# Shaping a minibinder against a Priestia peptidase C39-like protein

An exposed tyrosine, able both to pack through its ring and to hydrogen-bond through its hydroxyl, marks the site on our target, a peptidase C39-like domain-containing protein from Priestia. The 90-residue starting binder lays a helix over this tyrosine and pairs its first strand with a nearby target strand. Nothing here is measured: all structures and outcomes are computed predictions.

Target sequence: MKIGKALSAIGLGVLMASTYLPSVEAAEQPDRLTTRDRGGTSLTYNIHEIEKVPSHKQAVGDKYDANCALIALTNLILYWDQKYPQLVGTDDWTRVENRLAALSNFDKQGTFYRSQYKPVLEEFIAEHGLSNYLEVKVIQNPTYEDVERYVSQGYPVQLSFNNYSYGAVKGFGDNHSVIIKGVVRMGNVKNVILRSGWKPVPDNAYHRWDDLQAKEQISVIVRK

Starting binder: MEKTIFYTKEDLREILKFLKGFFGEALSDEEIIEKLVDLLADDKDALLRILLAFQNIKSEEDIKDFKFFVKDIFENDFKDNLDVLEKVFN

Predicted structure:
């Protein structure tokens, strides 16, 4: 019953989204005048969203405990693999995760420390012959504007944060590592679109920047 | 890139009625629906996040993600309305 309803709901959901919500298409859509005549209101916002950011997630029972950073950096490498196939050449996320774990000495440490992200990523880049093309930037205690600058240039941003309270990211737990794939600004209201990296949480997670706690570090792979 | 999304309270009602098929029958209560519409209309940031998530529904998995998000937003942004939330999500 629920499976049959879910299949019907997929079709209805797509139809309802197309039929009942205003279009986010180009500004010259004729339907905008008709919507305005209905006495509606509007939200005007700026968005930059990066396409095809991978969404592998940590889950209970994974090979590595507490592997959110391994998964986030794996997604980041696989994004760049789409542009530089020398990095991996396949969609084998477990091979990438295993290599990052080896480079960071994860099995001995029991964790992947934030201080290691840059040197480990740069070693991964170098061992695949891309040191002249790619480099890693790290910012401590980043601002939204730091993130916005990278994302608007098409660079996905790894974020390390610690969620001590029950804000919008309550489902992530205390310490978490994610990829920011989008930024959405409405005046002074600043939002991010995350690849959540956590199995119980959606692939896309939409949060206020200010609801993310203890935003300690970002890491970005950029073109030289 | 600047974008504009247009909506009415009726659009919000239709989104909530769409969720009815996934949250059970709590959303058949018109008074509950109208209270939720007013809560969303008063919080444009929460509304924008919901509208963006709704417009990205392309699969059954996206519907589950959308339900999770709506629940998360309501529980965090509208926690002073626990009696309403209990009816919607239980």
């Amino acid at each position: 019953m629920k499976i049959g309803k879910a299949l019907s709901a997929i079709g209805l959901g797509v139809l309802m989204a197309s039929t009942y919500l205003p279009s986010v298409e180009a500004a010259e859509q004729p339907d905008r005048l008709t919507t305005r005549d209905r006495g509606g209101t509007s939200l005007t916002y700026n968005i930059h969203e990066i396409e095809k950011v991978p969404s592998h997630k940590q889950a209970v029972g994974d090979k590595y405990d507490a592997n959110c950073a391994l998964i986030a950096l794996t997604n980041l490498i696989l994004y760049w693999d789409q542009k530089y196939p020398q990095l991996v050449g396949t969609d084998d996320w477990t091979r990438v995760e295993n290599r990052l774990a080896a480079l960071s000495n994860f099995d001995k440490q029991g964790t992947f420390y934030r201080s290691q992200y840059k040197p480990v990523l740069e070693e991964f880049i170098a061992e695949h012959g891309l040191s002249n093309y790619l480099e890693v930037k790290v910012i401590q205690n980043p601002t939204y504007e730091d993130v916005e600058r990278y994302v608007s240039q098409g660079y996905p941003v790894q974020l390390s944060f610690n969620n001590y309270s029950y804000g919008a990211v309550k489902g992530f737990g205390d310490n978490h590592s994610v990829i920011i794939k989008g930024v959405v600004r409405m005046g002074n209201v600043k939002n991010v679109i995350l690849r959540s990296g956590w199995k119980p949480v959606p692939d896309n997670a939409y949060h206020r920047w200010d609801d993310l706690q203890a935003k300690e570090q970002i890491s970005v792979i950029v073109r030289k | 890139m600047e974008k504009t999304i247009f909506y009415t309270k009726e659009d919000l009602r239709e989104i909530l009625k769409f969720l009815k098929g996934f949250f059970g029958e709590a959303l058949s209560d018109e008074e509950i629906i109208e209270k939720l519409v007013d809560l969303l209309a008063d919080d444009k940031d929460a509304l924008l996040r919901i509208l963006l998530a709704f417009q990205n529904i392309k699969s059954e998995e996206d519907i589950k993600d959308f339900k999770f998000f709506v629940k998360d937003i309501f529980e965090n942004d509208f926690k002073d309305n626990l009696d309403v939330l209990e009816k919607v999500f239980n």

Each step changes the current lead, initially this starting binder, and is compared with it.

## R49Y

Can tyrosine replace an arginine in the binder's third helix? R49Y ranks far lower. Arg49 hydrogen-bonds to the target's Asn191 and lies against its Tyr206, while the variant finds no reliable placement. A rigid ring may fit poorly where a flexible chain lies.

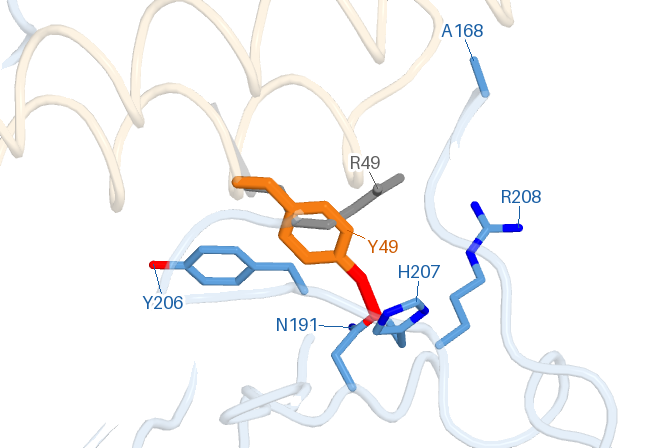
R49Y near the target's Asn191 and Tyr206, with the old side chain gray, the new one orange and target residues blue. Throughout, dashed lines are the polar contacts of just the one model drawn; only those that persist from model to model count as bonds in the text.

## E75Y

What does tyrosine do in the fourth helix? E75Y ranks higher and becomes the current lead. Neither side chain touches the target steadily, so direct contacts do not explain the gain. The binder shifts, bringing its Phe54 against the target's Gly11 and its Phe69 against Pro202.

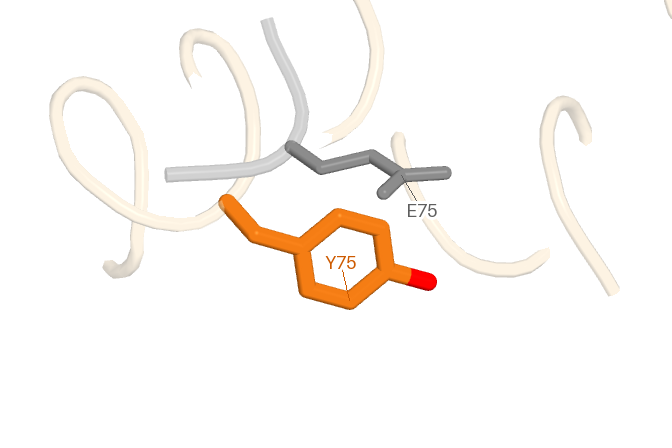
E75Y, with no target residue near enough to draw.

## K44F

Does phenylalanine suit the third helix at position 44? Computed binding drops sharply with K44F. Lys44 rests on the target's Leu43, but the variant has no dependable pose. Even beside a hydrophobic partner, a ring may be the wrong shape.

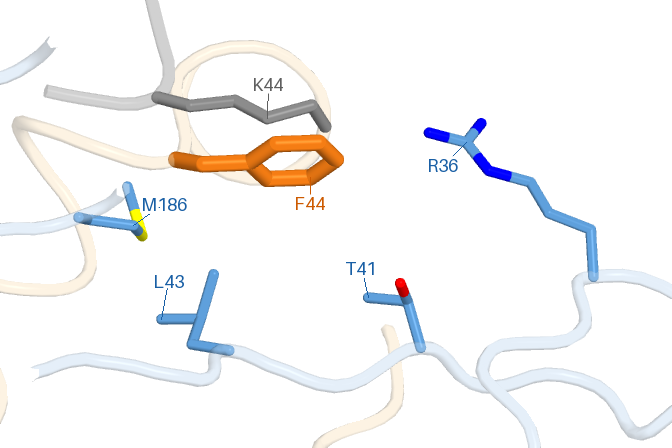
K44F beside the target's Leu43 and Met186.

## L52Y

What if a leucine on the same helix becomes tyrosine? L52Y ranks lower. Leu52 sits against the target's Tyr45, Val184 and Tyr206. Tyrosine keeps Tyr206, reaches Ile47 and Ile193, and hydrogen-bonds to Glu49. The binder moves, however, and its Arg49 loses the bond to the target's Asn191, suggesting that the extra bulk displaces the helix.

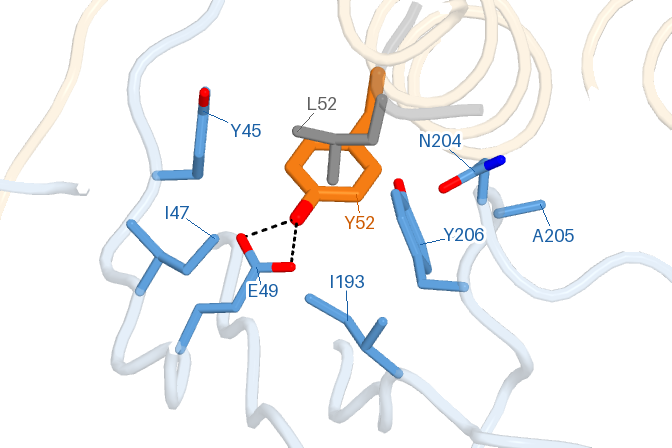
L52Y among the target's Tyr45, Ile47, Glu49 and Tyr206.

## L48R

How does arginine fare one helical turn earlier? L48R is predicted to be very harmful. Leu48 nestles among the target's Leu43, Tyr45 and Met186, and the variant cannot be placed with confidence. Burying a charge in this oily patch is probably costly.

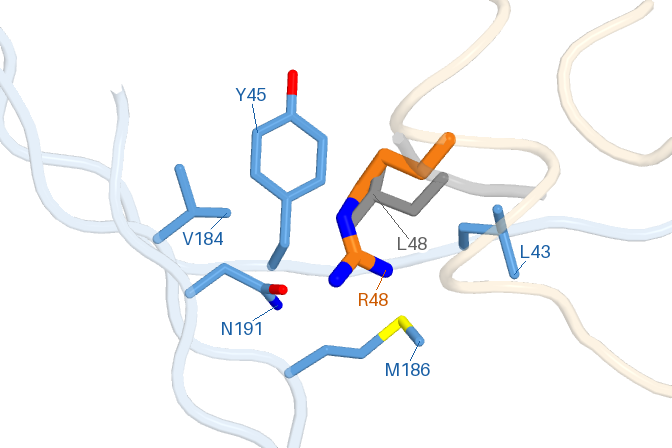
L48R overlaid on the earlier pose, near the target's Leu43, Tyr45 and Met186.

## I5Y

Can the binder's strand carry tyrosine in place of isoleucine? I5Y ranks much lower. Both residues pair with the backbone of the target's Leu43 and touch Tyr45. The ring also meets Tyr20, Leu21 and Pro22, and the pose shifts. Isoleucine's compact, strand-favoring shape may matter more than added contact.

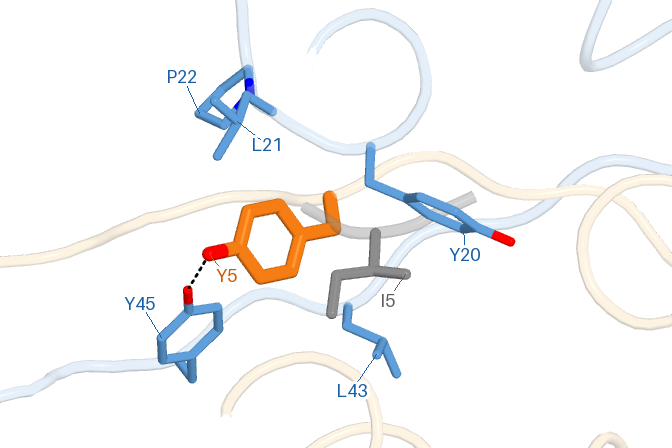
I5Y with the target's Tyr20, Pro22, Leu43 and Tyr45.

## L12K

What happens when lysine enters the first helix? Computed binding falls steeply with L12K, and no trustworthy pose emerges. The binder's Leu12 has no steady target contact to lose, so it may instead support the binder's own fold.

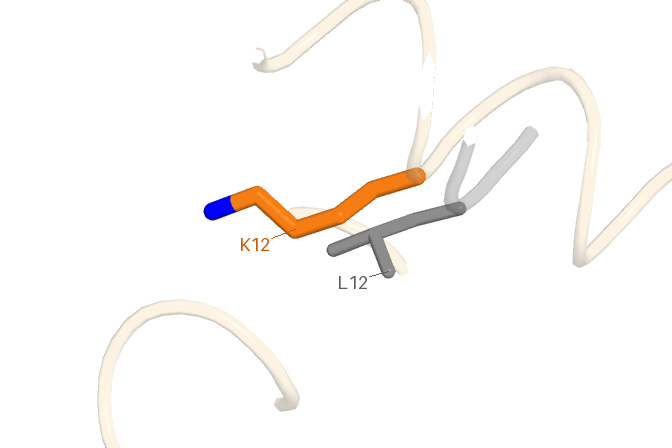
L12K overlaid on the earlier pose, with no target residue in range.

## D45N

What follows from neutralizing an aspartate in the third helix? D45N ranks higher and is carried forward. Asparagine gives up a salt bridge to the target's Arg208 but still packs against it and Val189, and still hydrogen-bonds to Asn191. Elsewhere, the binder's Asp72 gains a hydrogen bond to the target's Tyr164. The charge at position 45 appears dispensable.

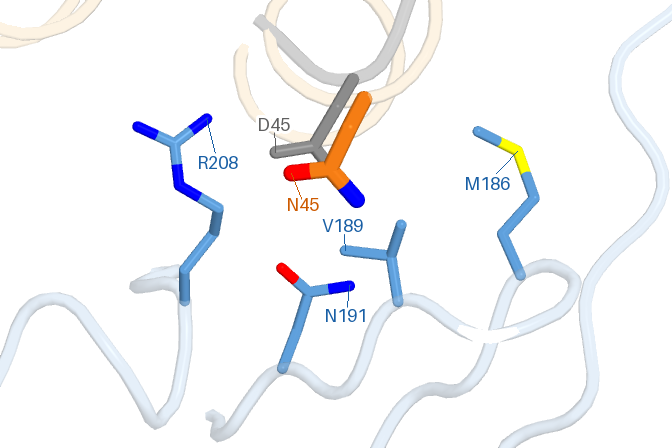
D45N near the target's Val189, Asn191 and Arg208.

## K3M

How does methionine compare with lysine on the strand? Computed binding goes up, and K3M joins the current lead. Backbone pairing and packing with the target's Tyr45 persist, while the side chain trades Ile47 for Met16. An uncharged, flexible chain plausibly suits these hydrophobic neighbors.

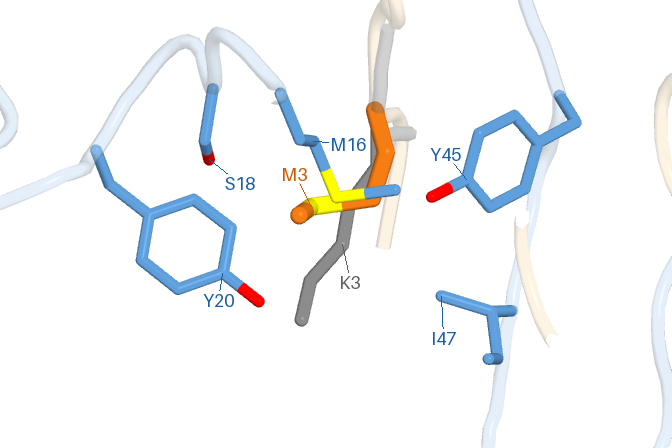
K3M near the target's Met16, Tyr45 and Ile47.

## D11G

What if a first-helix aspartate loses its side chain? D11G is predicted to be severely harmful. Asp11 has no steady target contact in the current lead, and glycine only grazes the target's Ile10 and Gly13. Other contacts rearrange, and the binder's Asp65 loses its salt bridge to the target's Lys57. Glycine may loosen the helix.

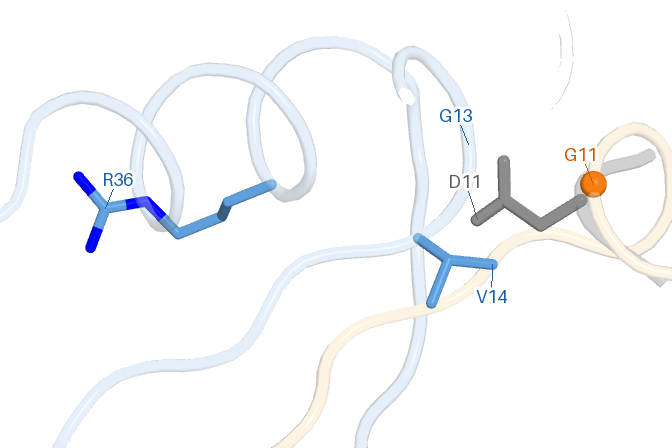
D11G near the target's Gly13, Val14 and Arg36.

## Y7F

Does the strand's tyrosine need its hydroxyl? Y7F ranks far lower. Backbone pairing with the target's Thr41 survives, but the ring leaves Thr41, Ser42 and Leu43 for Val14. The hydroxyl may help orient the ring, although no hydrogen bond from it is evident.

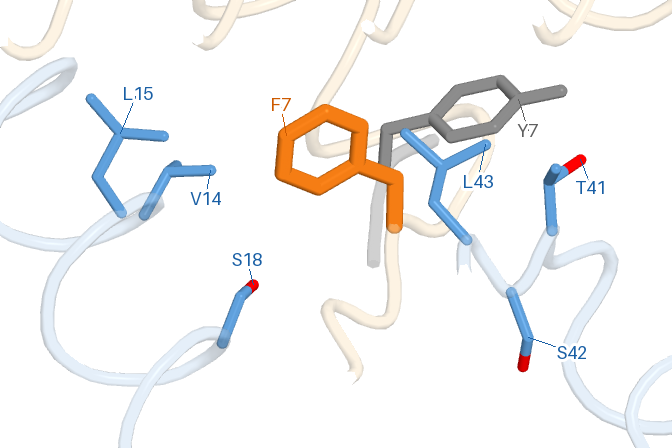
Y7F with the target's Val14, Thr41, Ser42 and Leu43.

## K44Y

How does a ring with a polar tip fare at position 44? K44Y sends computed binding down sharply. Lys44 now lies against the target's Leu43 and Met186, whereas the variant has no convincing placement. As with phenylalanine, ring bulk is a likely cause.

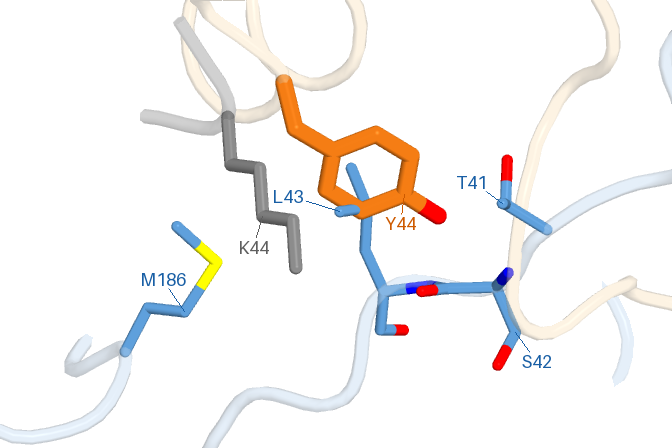
K44Y overlaid on the earlier pose, beside the target's Leu43 and Met186.

## M3N

Can a short polar residue serve at position 3? M3N ranks lower. Asparagine keeps the backbone pairing and packing with the target's Tyr45 but loses Met16. It probably offers too little reach and hydrophobic surface.

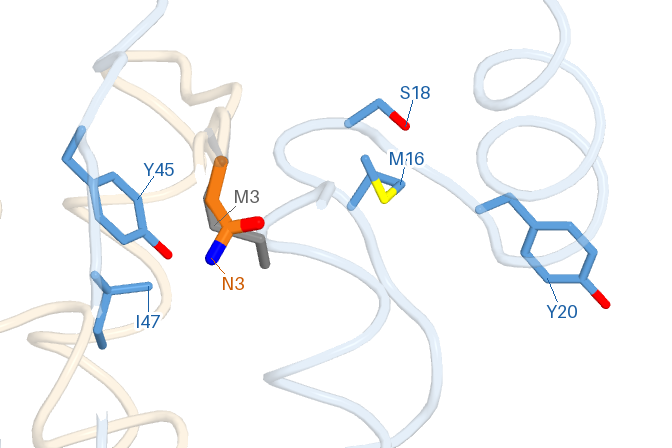
M3N near the target's Met16 and Tyr45.

## M3W

And what about a large aromatic there? M3W is predicted to be highly harmful. The binder adopts a different pose, with Trp3 on the target's Tyr206 and no longer paired with Tyr45. Hydrophobicity alone seems insufficient, since the side chain must also fit.

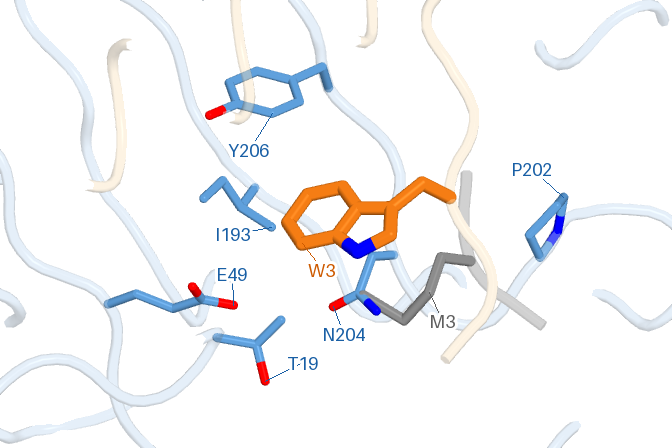
M3W with the old binder overlaid on the new pose, near the target's Pro202, Asn204 and Tyr206.

## F6N and N56D

What do changes to the strand and third helix do together? The pair ranks higher and enters the current lead. Phe6 packs against the target's Ser42, whereas Asn6 hydrogen-bonds to it. Asp56 keeps Asn56's bond to the target's Tyr206 and adds one to Asn204. Both suit polar partners, but the pose also shifts, and neither change can be credited alone.

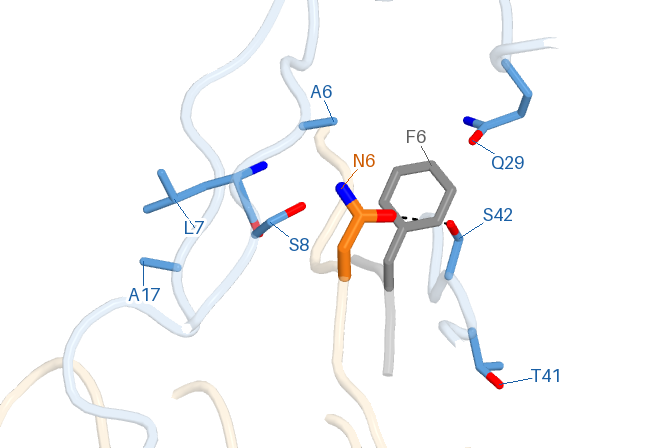
F6N near the target's Thr41 and Ser42.

## K44E

What does reversing the charge at position 44 do? K44E is predicted to be harmless, ranking about the same, so lysine stays. Glutamate touches the target's Leu43 and Met186 just as lysine does. Given the results with rings, a slim, flexible chain seems to matter more than the sign of its charge.

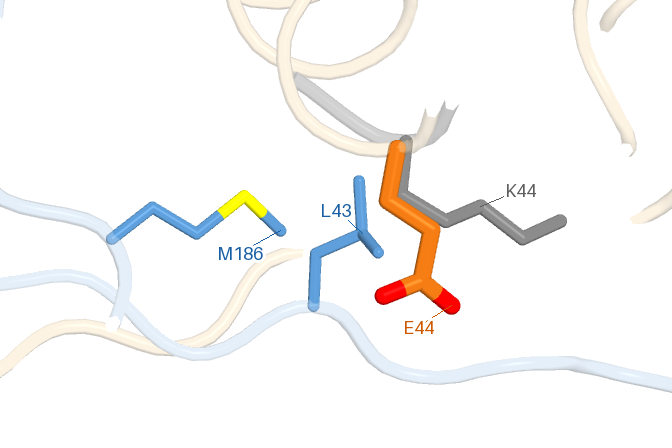
K44E beside the target's Leu43 and Met186.

## F68L

Can leucine stand in for a fourth-helix phenylalanine? Computed binding goes down with F68L. Phe68 spans the target's Tyr166, Val169, Pro200 and Val201, while leucine retains only Pro200 and the binder shifts. The broad ring probably bridges these loops better.

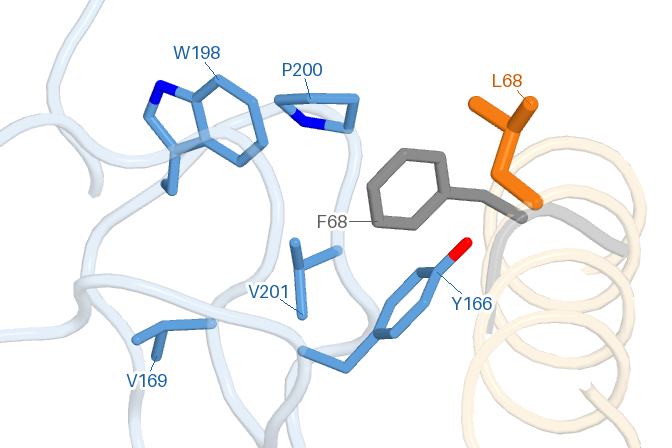
F68L among the target's Tyr166, Val169, Pro200 and Val201.

## The resulting design

The best design carries K3M, F6N, D45N, N56D and E75Y. It ranks far higher than the start, with a confidently predicted interface.

Final binder: MEMTINYTKEDLREILKFLKGFFGEALSDEEIIEKLVDLLADDKNALLRILLAFQDIKSEEDIKDFKFFVKDIFYNDFKDNLDVLEKVFN

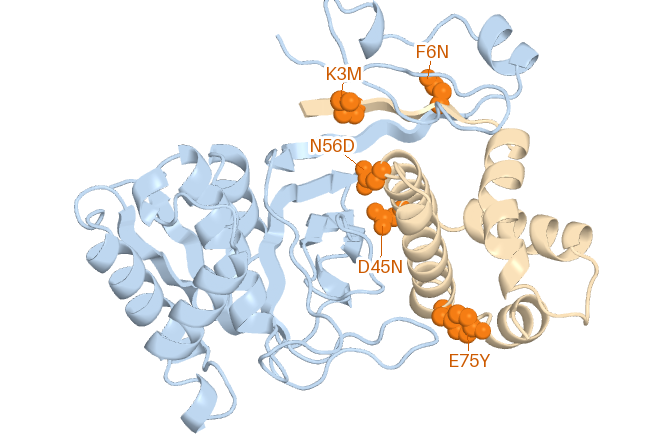
The final complex, with the target pale blue, the binder pale orange and changed side chains as orange spheres.

## What this target wants

The predictions favor a binder strand paired with the target's backbone from Thr41 to Ile47, carrying flexible, hydrophobic Met3, compact Ile5 and Tyr7 with its hydroxyl.

On the third helix, they favor Leu48 and Leu52 over the hydrophobic patch around the target's Tyr45, Arg49 against its Tyr206, neutral Asn45 bonding to its Asn191, and a slim chain of either charge at binder position 44. The binder's polar Asn6 and Asp56 are supported only as a pair. On the fourth helix, aromatics are favored: Phe68 across the target's loops, and Tyr75, which ends up against the target's Gly167.

The predictions disfavor tryptophan or asparagine at binder position 3, the tested rings at 5, 44, 49 and 52, and arginine at 48. They also discourage glycine at 11 and lysine at 12, even though those positions have little direct contact with the target.